The target is the Rho-GAP domain-containing protein from the plant order Lamiales. Its site is a largely helical surface where hydrophobic side chains lie among charged ones, and the binder is a 92-residue minibinder with four helices.

Target sequence: MQCSYDTRGNSVPTILLLMQETLYMQSGLKAEGIFRINPENSQEEHVRDQLNRGNVPDNIDVHILAGLIKAWFRELPSGVLDGLSPEQVLQCNTEEDSVELVKQLKPTESALLNWAIDLMADVVEQEESNKMNARNIAMVFSPNMTQVNGT

Starting binder: MESLAERIRALSSSSPNSPEYLKLKREVLFAFIREISGGNVPFFGSPKYSLEAVERLAERLREAGENDLWLRGALEYRAQHAEEDPFFRRRR

Structure prediction before any mutation:
């Protein structure tokens, strides 16, 4: 999986950056319900195939792009947090515990989480247009950060 | 979720990559990890841990005598639904 740096210093797979750039260029952050809406699946495969080839179709449905970003995380061979000890997560009660927990993330997992956090902040910044508040976007992204059962 | 939401809102109001932004991003990261790891398993229905991690934790809980129904439920969901790697089929 090839990685590149975004404008915030996150080193993430190039396919994520392509999807993000395309979403932003088409004013996807201003679309009502962005990331919350689950569009029809009929065009998703075509758009996915084009993006995988490095091609960006004109006028992509921004809700399909948002869905593909979520799908990318759901389809990882292991969830971004699967490397953490469940015991350590349950016993994490102080800020120092949290610092030690974060140190156990692999660099790639940390970069993916930080990238997702920046994306969520960008969505909330445009809340007046997209109607997605901080609680809404957190609720949408949280389920996609763990390994999804039985797709 | 309220703590995570409040921190995301604060992050969204600061200038990207500013010192304040970077400080807030670390706080969001901690809150995000806690929310994902501590969420209501029946509500989300998704496994959070590999089958091996579930088995190790179940053994530790049995040895320690801890009774955490939420974590045990999450581990049982995960153990029943571990998947092969579908992502390698895309060839990047």
């Amino acid at each position: 999986m090839q990685c590149s740096y975004d404008t915030r210093g996150n080193s993430v797979p190039t396919i994520l950056l392509l999807m993000q750039e395309t979403l932003y260029m088409q004013s996807g952050l201003k679309a009502e319900g962005i990331f919350r809406i689950n569009p029809e699946n009929s065009q998703e495969e075509h758009v996915r195939d084009q993006l995988n080839r490095g091609n960006v179709p004109d006028n992509i449905d921004v809700h399909i792009l948002a869905g593909l970003i979520k799908a990318w995380f759901r389809e990882l061979p292991s969830g971004v947090l699967d490397g953490l000890s469940p015991e350590q997560v349950l016993q994490c009660n102080t800020e120092e515990d949290s610092v030690e927990l974060v140190k156990q993330l692999k660099p790639t997992e940390s970069a993916l989480l930080n990238w997702a956090i920046d994306l969520m902040a960008d969505v909330v910044e445009q809340e007046e247009s997209n109607k997605m508040n901080a609680r809404n976007i957190a609720m949408v992204f949280s389920p996609n950060m763990t390994q999804v059962n039985g797709t | 979720m309220e703590s995570l939401a409040e921190r995301i809102r604060a992050l969204s109001s600061s200038s990207p990559n500013s010192p304040e932004y970077l400080k807030l991003k670390r706080e969001v990261l901690f809150a995000f990890i806690r929310e994902i790891s501590g969420g209501n398993v029946p509500f989300f229905g998704s496994p959070k841990y590999s089958l091996e991690a579930v088995e190790r934790l179940a053994e530790r809980l049995r040895e320690a005598g801890e009774n955490d129904l939420w974590l045990r439920g999450a581990l049982e969901y995960r153990a029943q639904h571990a998947e092969e790697d579908p992502f390698f089929r895309r060839r990047r």

At the start, binder helix 1 rests on the target's Ala121, Val124 and Ala134, while helix 2 runs across its Val102, Leu113 and Ile117. All structures and outcomes here are a model's predictions, not laboratory measurements.

## Mutant 1: S12H

The binder's Ser12, in helix 1, sits against the target's Ala121, Val124 and Glu125. Histidine here is expected to reduce affinity. The model finds no reliable placement for the binder, perhaps because the ring is too large for such close quarters.

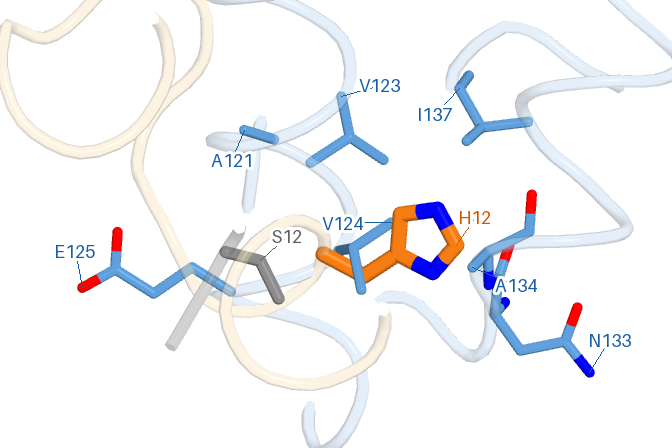
S12H near target Ala121, Val124 and Glu125, with the old side chain gray, the new one orange and target residues blue. These views use one predicted model apiece and draw its polar contacts as dashes; the discussion ignores those that don't recur across predictions.

## Mutant 2: A74L

The binder's Ala74, in helix 4, has no consistent contact with the target. Leucine is predicted to stabilize the complex, making this the best design so far. It reaches the target's Trp72, Glu75 and Leu76, probably burying surface that alanine could not. The binder also shifts, bringing its Leu69 against target Ile15 and Asn52.

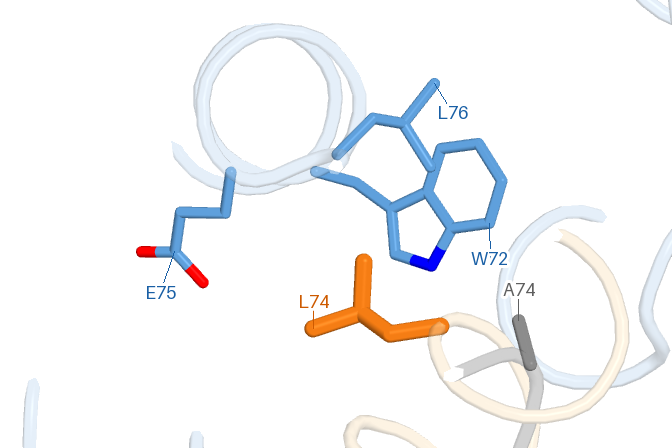
A74L with target Trp72, Glu75 and Leu76.

## Mutant 3: S12G/E76Q

Binder Ser12 now touches target Ala121 and Val124, and Glu76 in helix 4 touches target Gln2. The pair is expected to reduce affinity sharply. No dependable binding arrangement emerges. Glycine may loosen helix 1, though the lost charge at position 76 could also matter.

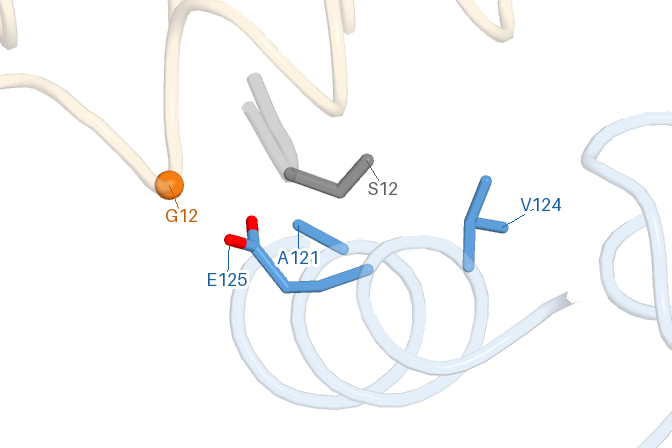
S12G with target Ala121, Val124 and Glu125.

## Mutant 4: A5V/R60E/E84M

The binder's Ala5 lies against target Ala134 and Arg135, its Glu84 meets Lys106, and its Arg60 has no regular partner. This mutant is predicted to destabilize the complex. Its position on the target is uncertain. Branched valine may crowd helix 1, or methionine may forfeit an attraction to the lysine.

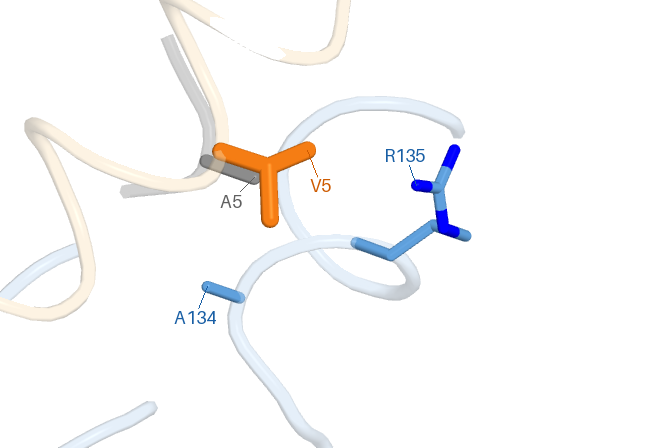
A5V with target Ala134 and Arg135.

## Mutant 5: L4M/L29Y/K48L

Binder Leu4 touches target Ala138, Leu29 in helix 2 covers Val102, Leu113 and Ile117, and the loop residue Lys48 is free. Together the mutations are expected to reduce affinity. Tyr29 gains neighbours and a hydrogen bond to target Ser110, but Met4 only grazes the surface and Leu48 stays free. The binder moves and loses several helix 4 contacts, which may outweigh the local gains.

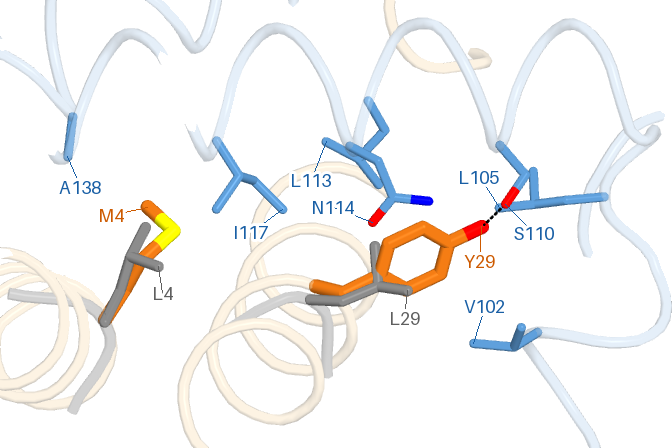
L29Y and L4M with target Val102, Ser110, Leu113, Ile117 and Ala138.

## Mutant 6: S12K/W70S/H81N

Besides Ser12, this changes two helix 4 residues. Trp70 touches target Met19, Arg48, Leu68, Ala71 and Trp72 and hydrogen bonds to Asn52 and Glu75, while His81 hydrogen bonds to Glu109. The result is predicted to destabilize the complex greatly. The model cannot settle on a placement. Serine could hardly fill the tryptophan's space, and lysine may crowd position 12.

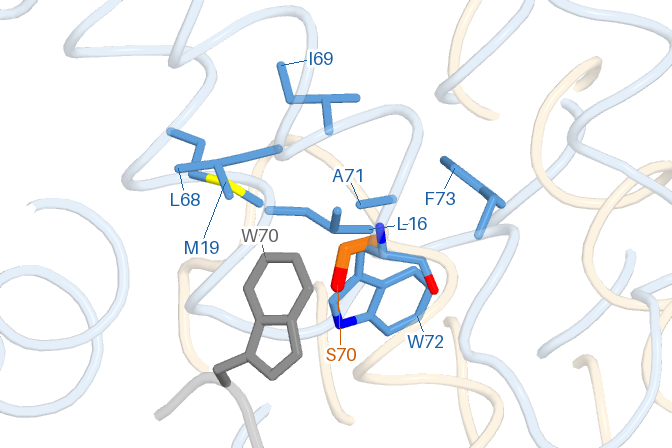
W70S with target Met19, Leu68, Ala71 and Trp72.

## Mutant 7: W70E/E76A/R78L

Binder Trp70 and Glu76 change along with Arg78, which touches target Pro77 and hydrogen bonds to Ser78. This combination is expected to reduce affinity substantially. No clear docking remains. Glutamate probably suits the ring's partly hydrophobic surroundings poorly, but two polar side chains are lost as well.

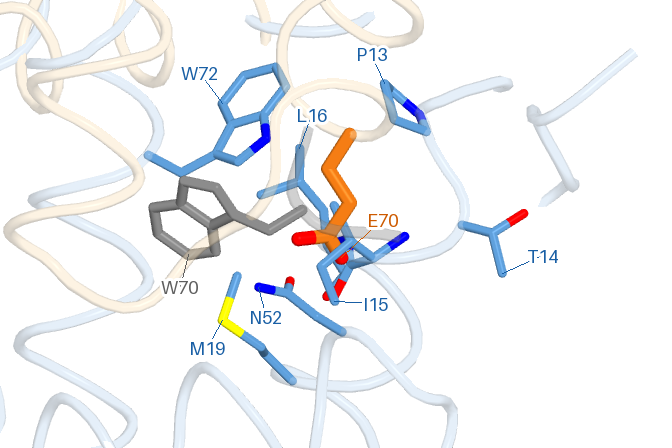
W70E with target Ile15, Met19, Asn52 and Trp72.

## Mutant 8: R34K/L74Y

The binder's Arg34, in helix 2, touches target Cys92, and its Leu74 rests on Trp72, Glu75 and Leu76. These mutations are predicted to destabilize the complex severely. The binder's position becomes unreliable. Since lysine keeps the charge, an oversized tyrosine is the likelier cause, though neither is tested alone.

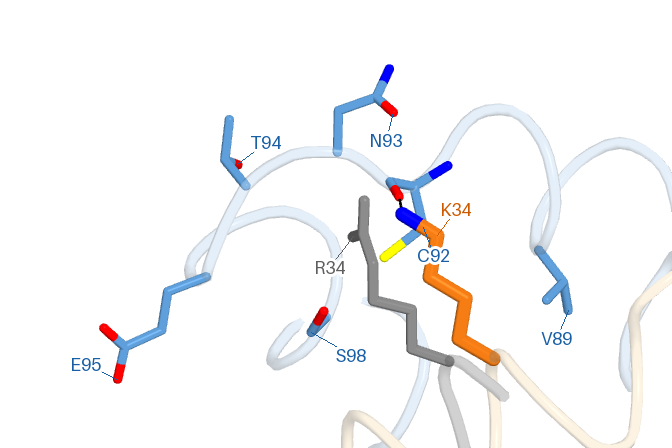
R34K with target Val89, Cys92 and Ser98.

## Mutant 9: K25Q/R34Q/E84P

Binder Lys25, in helix 2, touches target Asn114 and forms a salt bridge with Asp118. Arg34 and Glu84 meet target Cys92 and Lys106, respectively. Affinity is expected to stay about the same, and the mutations are not kept. Gln25 hydrogen bonds to Asp118, suggesting that a neutral donor can serve. Gln34 only brushes Cys92, Pro84 loses contact, and a shift trades the contacts of binder Met1 for new ones at Leu4.

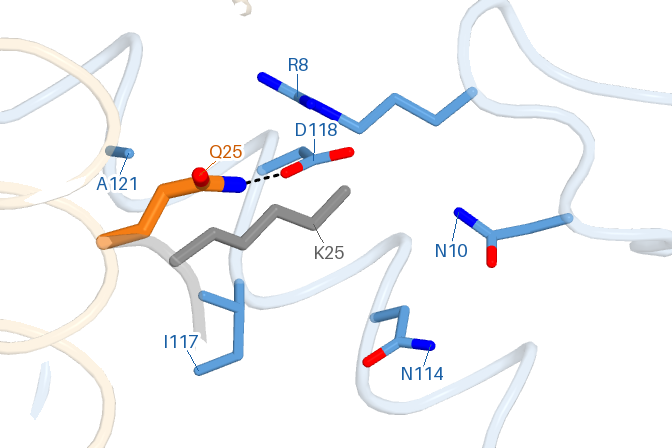
K25Q with target Asn114, Ile117 and Asp118.

## Mutant 10: W70L/E76H

The binder's widely connected Trp70 changes again, with Glu76 beside target Gln2. The pair is expected to reduce affinity markedly. No trustworthy placement is found. Leucine is hydrophobic but, like serine and glutamate, lacks the broad ring, which may explain all three results. Each comes with other mutations, however.

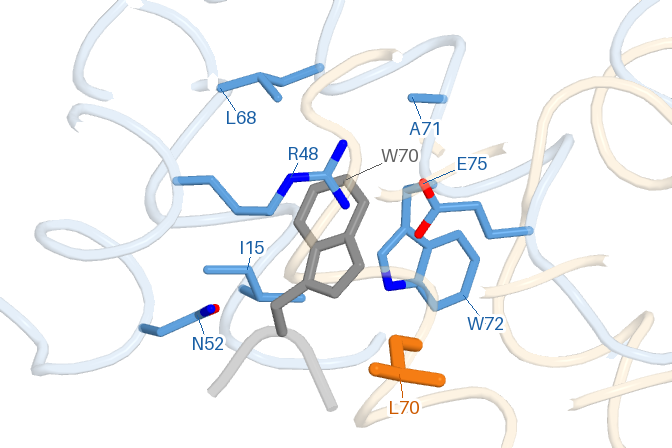
W70L with target Arg48, Asn52, Trp72 and Glu75.

## Mutant 11: I8L/S37L/F44P

Binder Ile8, in helix 1, touches target Met120 and Ala134. Ser37, in helix 2, touches Val89, and the loop residue Phe44 skims Val148. This mutant is predicted to stabilize the complex greatly and becomes the best design so far. Leu8 adds target Ala121 and Val124, Leu37 adds Leu81, and Pro44 makes no lasting contact. Fuller hydrophobic packing is a plausible reason, though proline could also help by stiffening the loop.

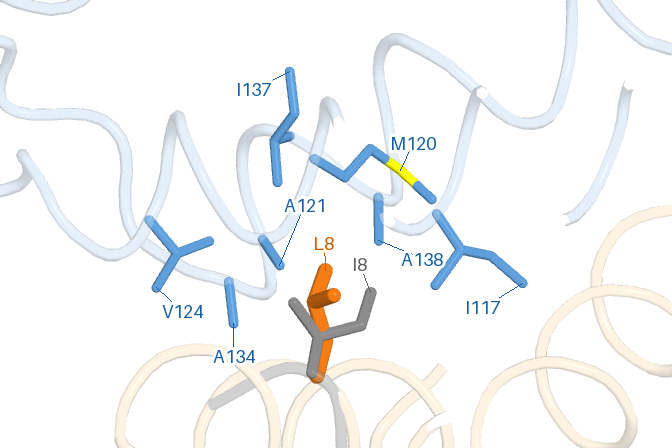
I8L with target Met120, Ala121, Val124 and Ala134.

## Mutant 12: L29V/L69D

Binder Leu29 now lies on target Leu113 and Ile117, and Leu69 in helix 4 lies on Ile15. The pair is expected to reduce affinity. Val29 keeps both partners and adds Val102, whereas Asp69 loses contact. As the binder shifts, its Asp68 also leaves target Asn52. A charge facing hydrophobic Ile15 may be the larger cost.

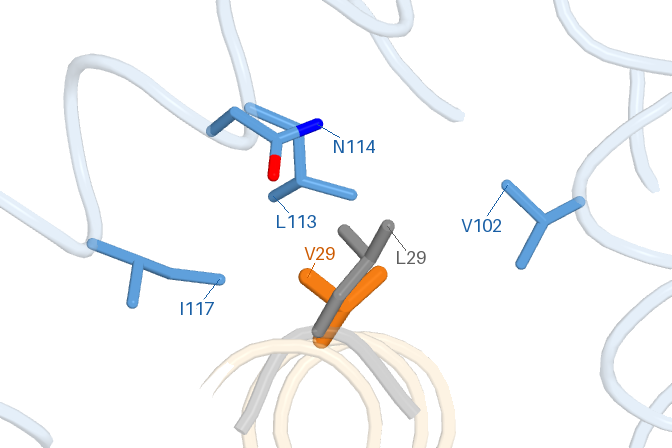
L29V with target Val102, Leu113 and Ile117.

## Mutant 13: G38T/Y77K

The binder's Gly38, in helix 2, has no steady partner, while Tyr77 in helix 4 touches target Leu76, Thr108, Glu109 and Leu112. The mutations are predicted to stabilize the complex, giving a new best design so far. Thr38 meets target Pro86, Val89 and Leu90, and Lys77 is left free. The binder shifts, and its Ile33 gains Leu105 and Leu113. Better seating of helix 2 may outweigh the lost tyrosine contacts.

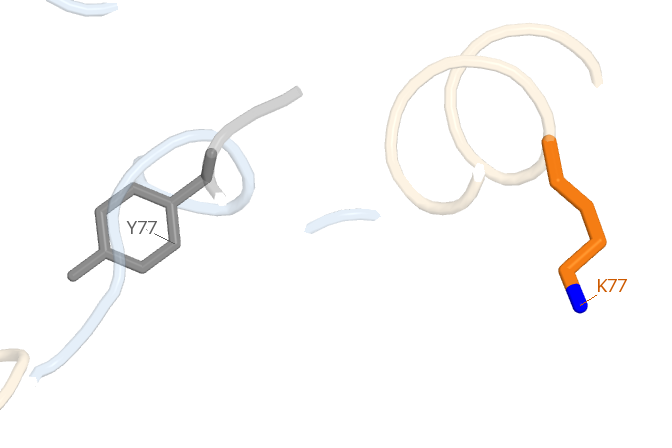
Y77K, with no target residue near enough to draw.

## Mutant 14: L29M/Y49W

Binder Leu29 covers target Val102, Leu105, Leu113 and Ile117, and the loop residue Tyr49 touches Pro86. This mutant is expected to reduce affinity. Met29 trades Leu105 for Asn114, Trp49 loses contact, and binder Ile33 also slips off Leu105. Poorer hydrophobic coverage is a likely explanation.

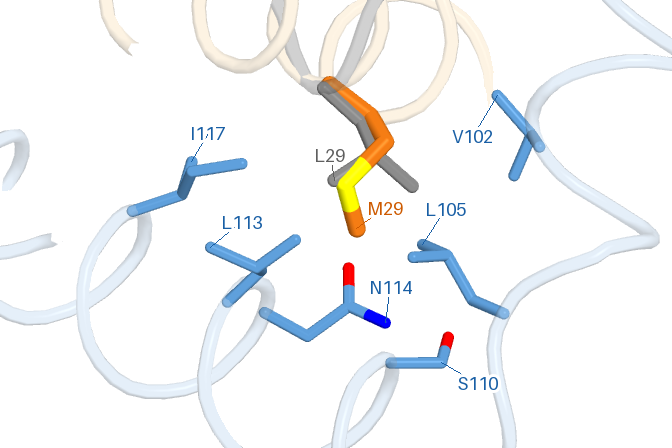
L29M with target Val102, Leu105, Leu113 and Ile117.

## Mutant 15: V28A/V41L/S50M

Binder Val28, in helix 2, touches target Ile117. In the following loop, Val41 touches Pro86 and Ser50 is free. The trio is predicted to destabilize the complex. Ala28 keeps Ile117 and Met50 reaches Pro86, while Leu41 moves to Ala138, Met139 and Ser142. The accompanying shift may be the cost, as it breaks the salt bridge from binder Glu2 to target Arg135 and separates binder Leu8 from Val124.

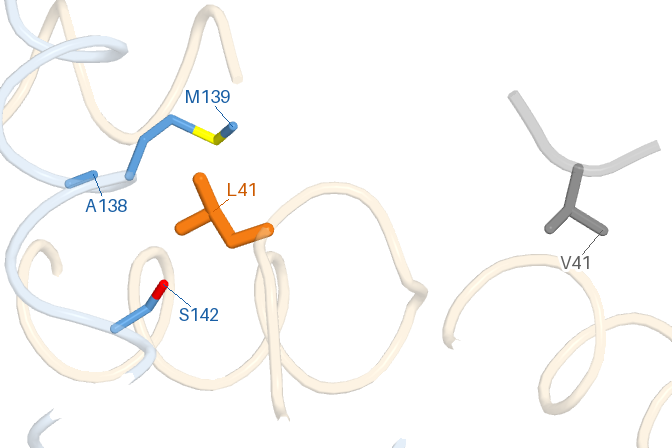
V41L with target Ala138, Met139 and Ser142.

## Mutant 16: L4F/V41L/Y49R

Binder Leu4 touches target Ala138, and Val41 and Tyr49 both rest on Pro86. These changes are expected to reduce affinity strongly. Phe4 adds target Met120, but Leu41 only grazes Ser142 and Arg49 has no partner. Losing both Pro86 contacts probably contributes, as does a shift that breaks the salt bridge to target Arg135.

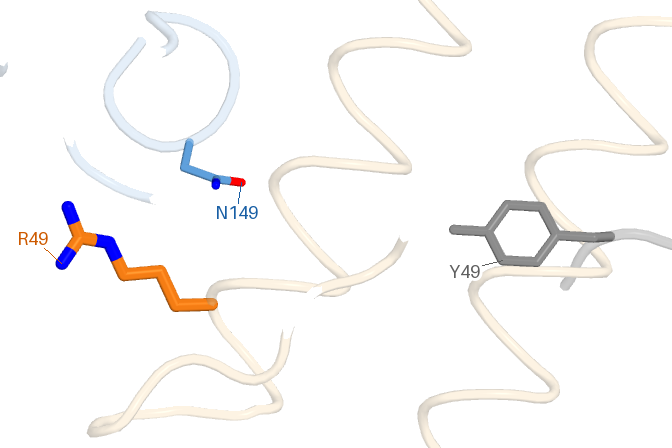
Y49R with target Asn149.

## Mutant 17: M1H/F88W

Near the binder's two ends, Met1 touches target Ala138 and Met139, and Phe88 touches Arg48. The pair is predicted to destabilize the complex. The binder shifts, and neither new residue holds a contact. Histidine may be too polar and tryptophan too bulky for these spots.

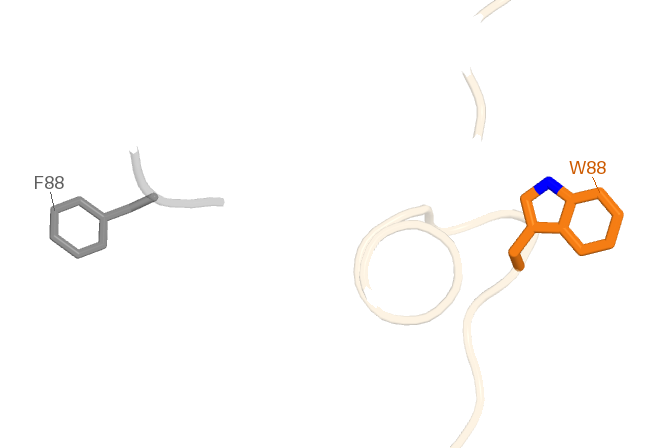
F88W, with no target residue within drawing range.

## What the target wants

The best design overall is mutant 13, carrying I8L/S37L/G38T/F44P/A74L/Y77K. Its interface is modelled with confidence, and it is expected to bind much more strongly than the starting design.

Final binder: MESLAERLRALSSSSPNSPEYLKLKREVLFAFIREILTGNVPFPGSPKYSLEAVERLAERLREAGENDLWLRGLLEKRAQHAEEDPFFRRRR

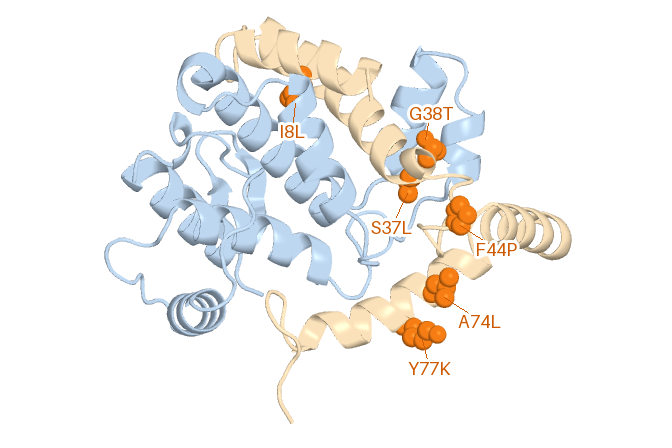
The final complex, with the target pale blue, the binder pale orange and side chains that differ from the start as orange spheres.

The predictions favor a hydrophobic face on binder helix 2. Leu29, Phe32 and Ile33 cover the target's patch around Leu113 and Ile117, and Leu37 and Thr38 extend the coverage to Leu81, Val89 and Leu90. Binder Val41 and Tyr49 add contact with target Pro86. In helix 1, they favor leucine at position 8 against target Met120 and Val124, flanked by small Ala5 and Ser12.

At the edges, the favored design pairs binder Glu2 with target Arg135 and offers Tyr21 and Lys25 to target Asp118, where glutamine at 25 also seems tolerable. Binder Trp70 and Leu74 appear worth keeping, although neither holds a steady contact in the final model.

The predictions disfavor bulky residues or glycine at binder position 12, replacing Leu29 or Trp70, a negative charge at 69, and loop changes that pull positions 41 and 49 off target Pro86. Most of these lessons come from combined mutations, so the role of any single side chain remains an inference.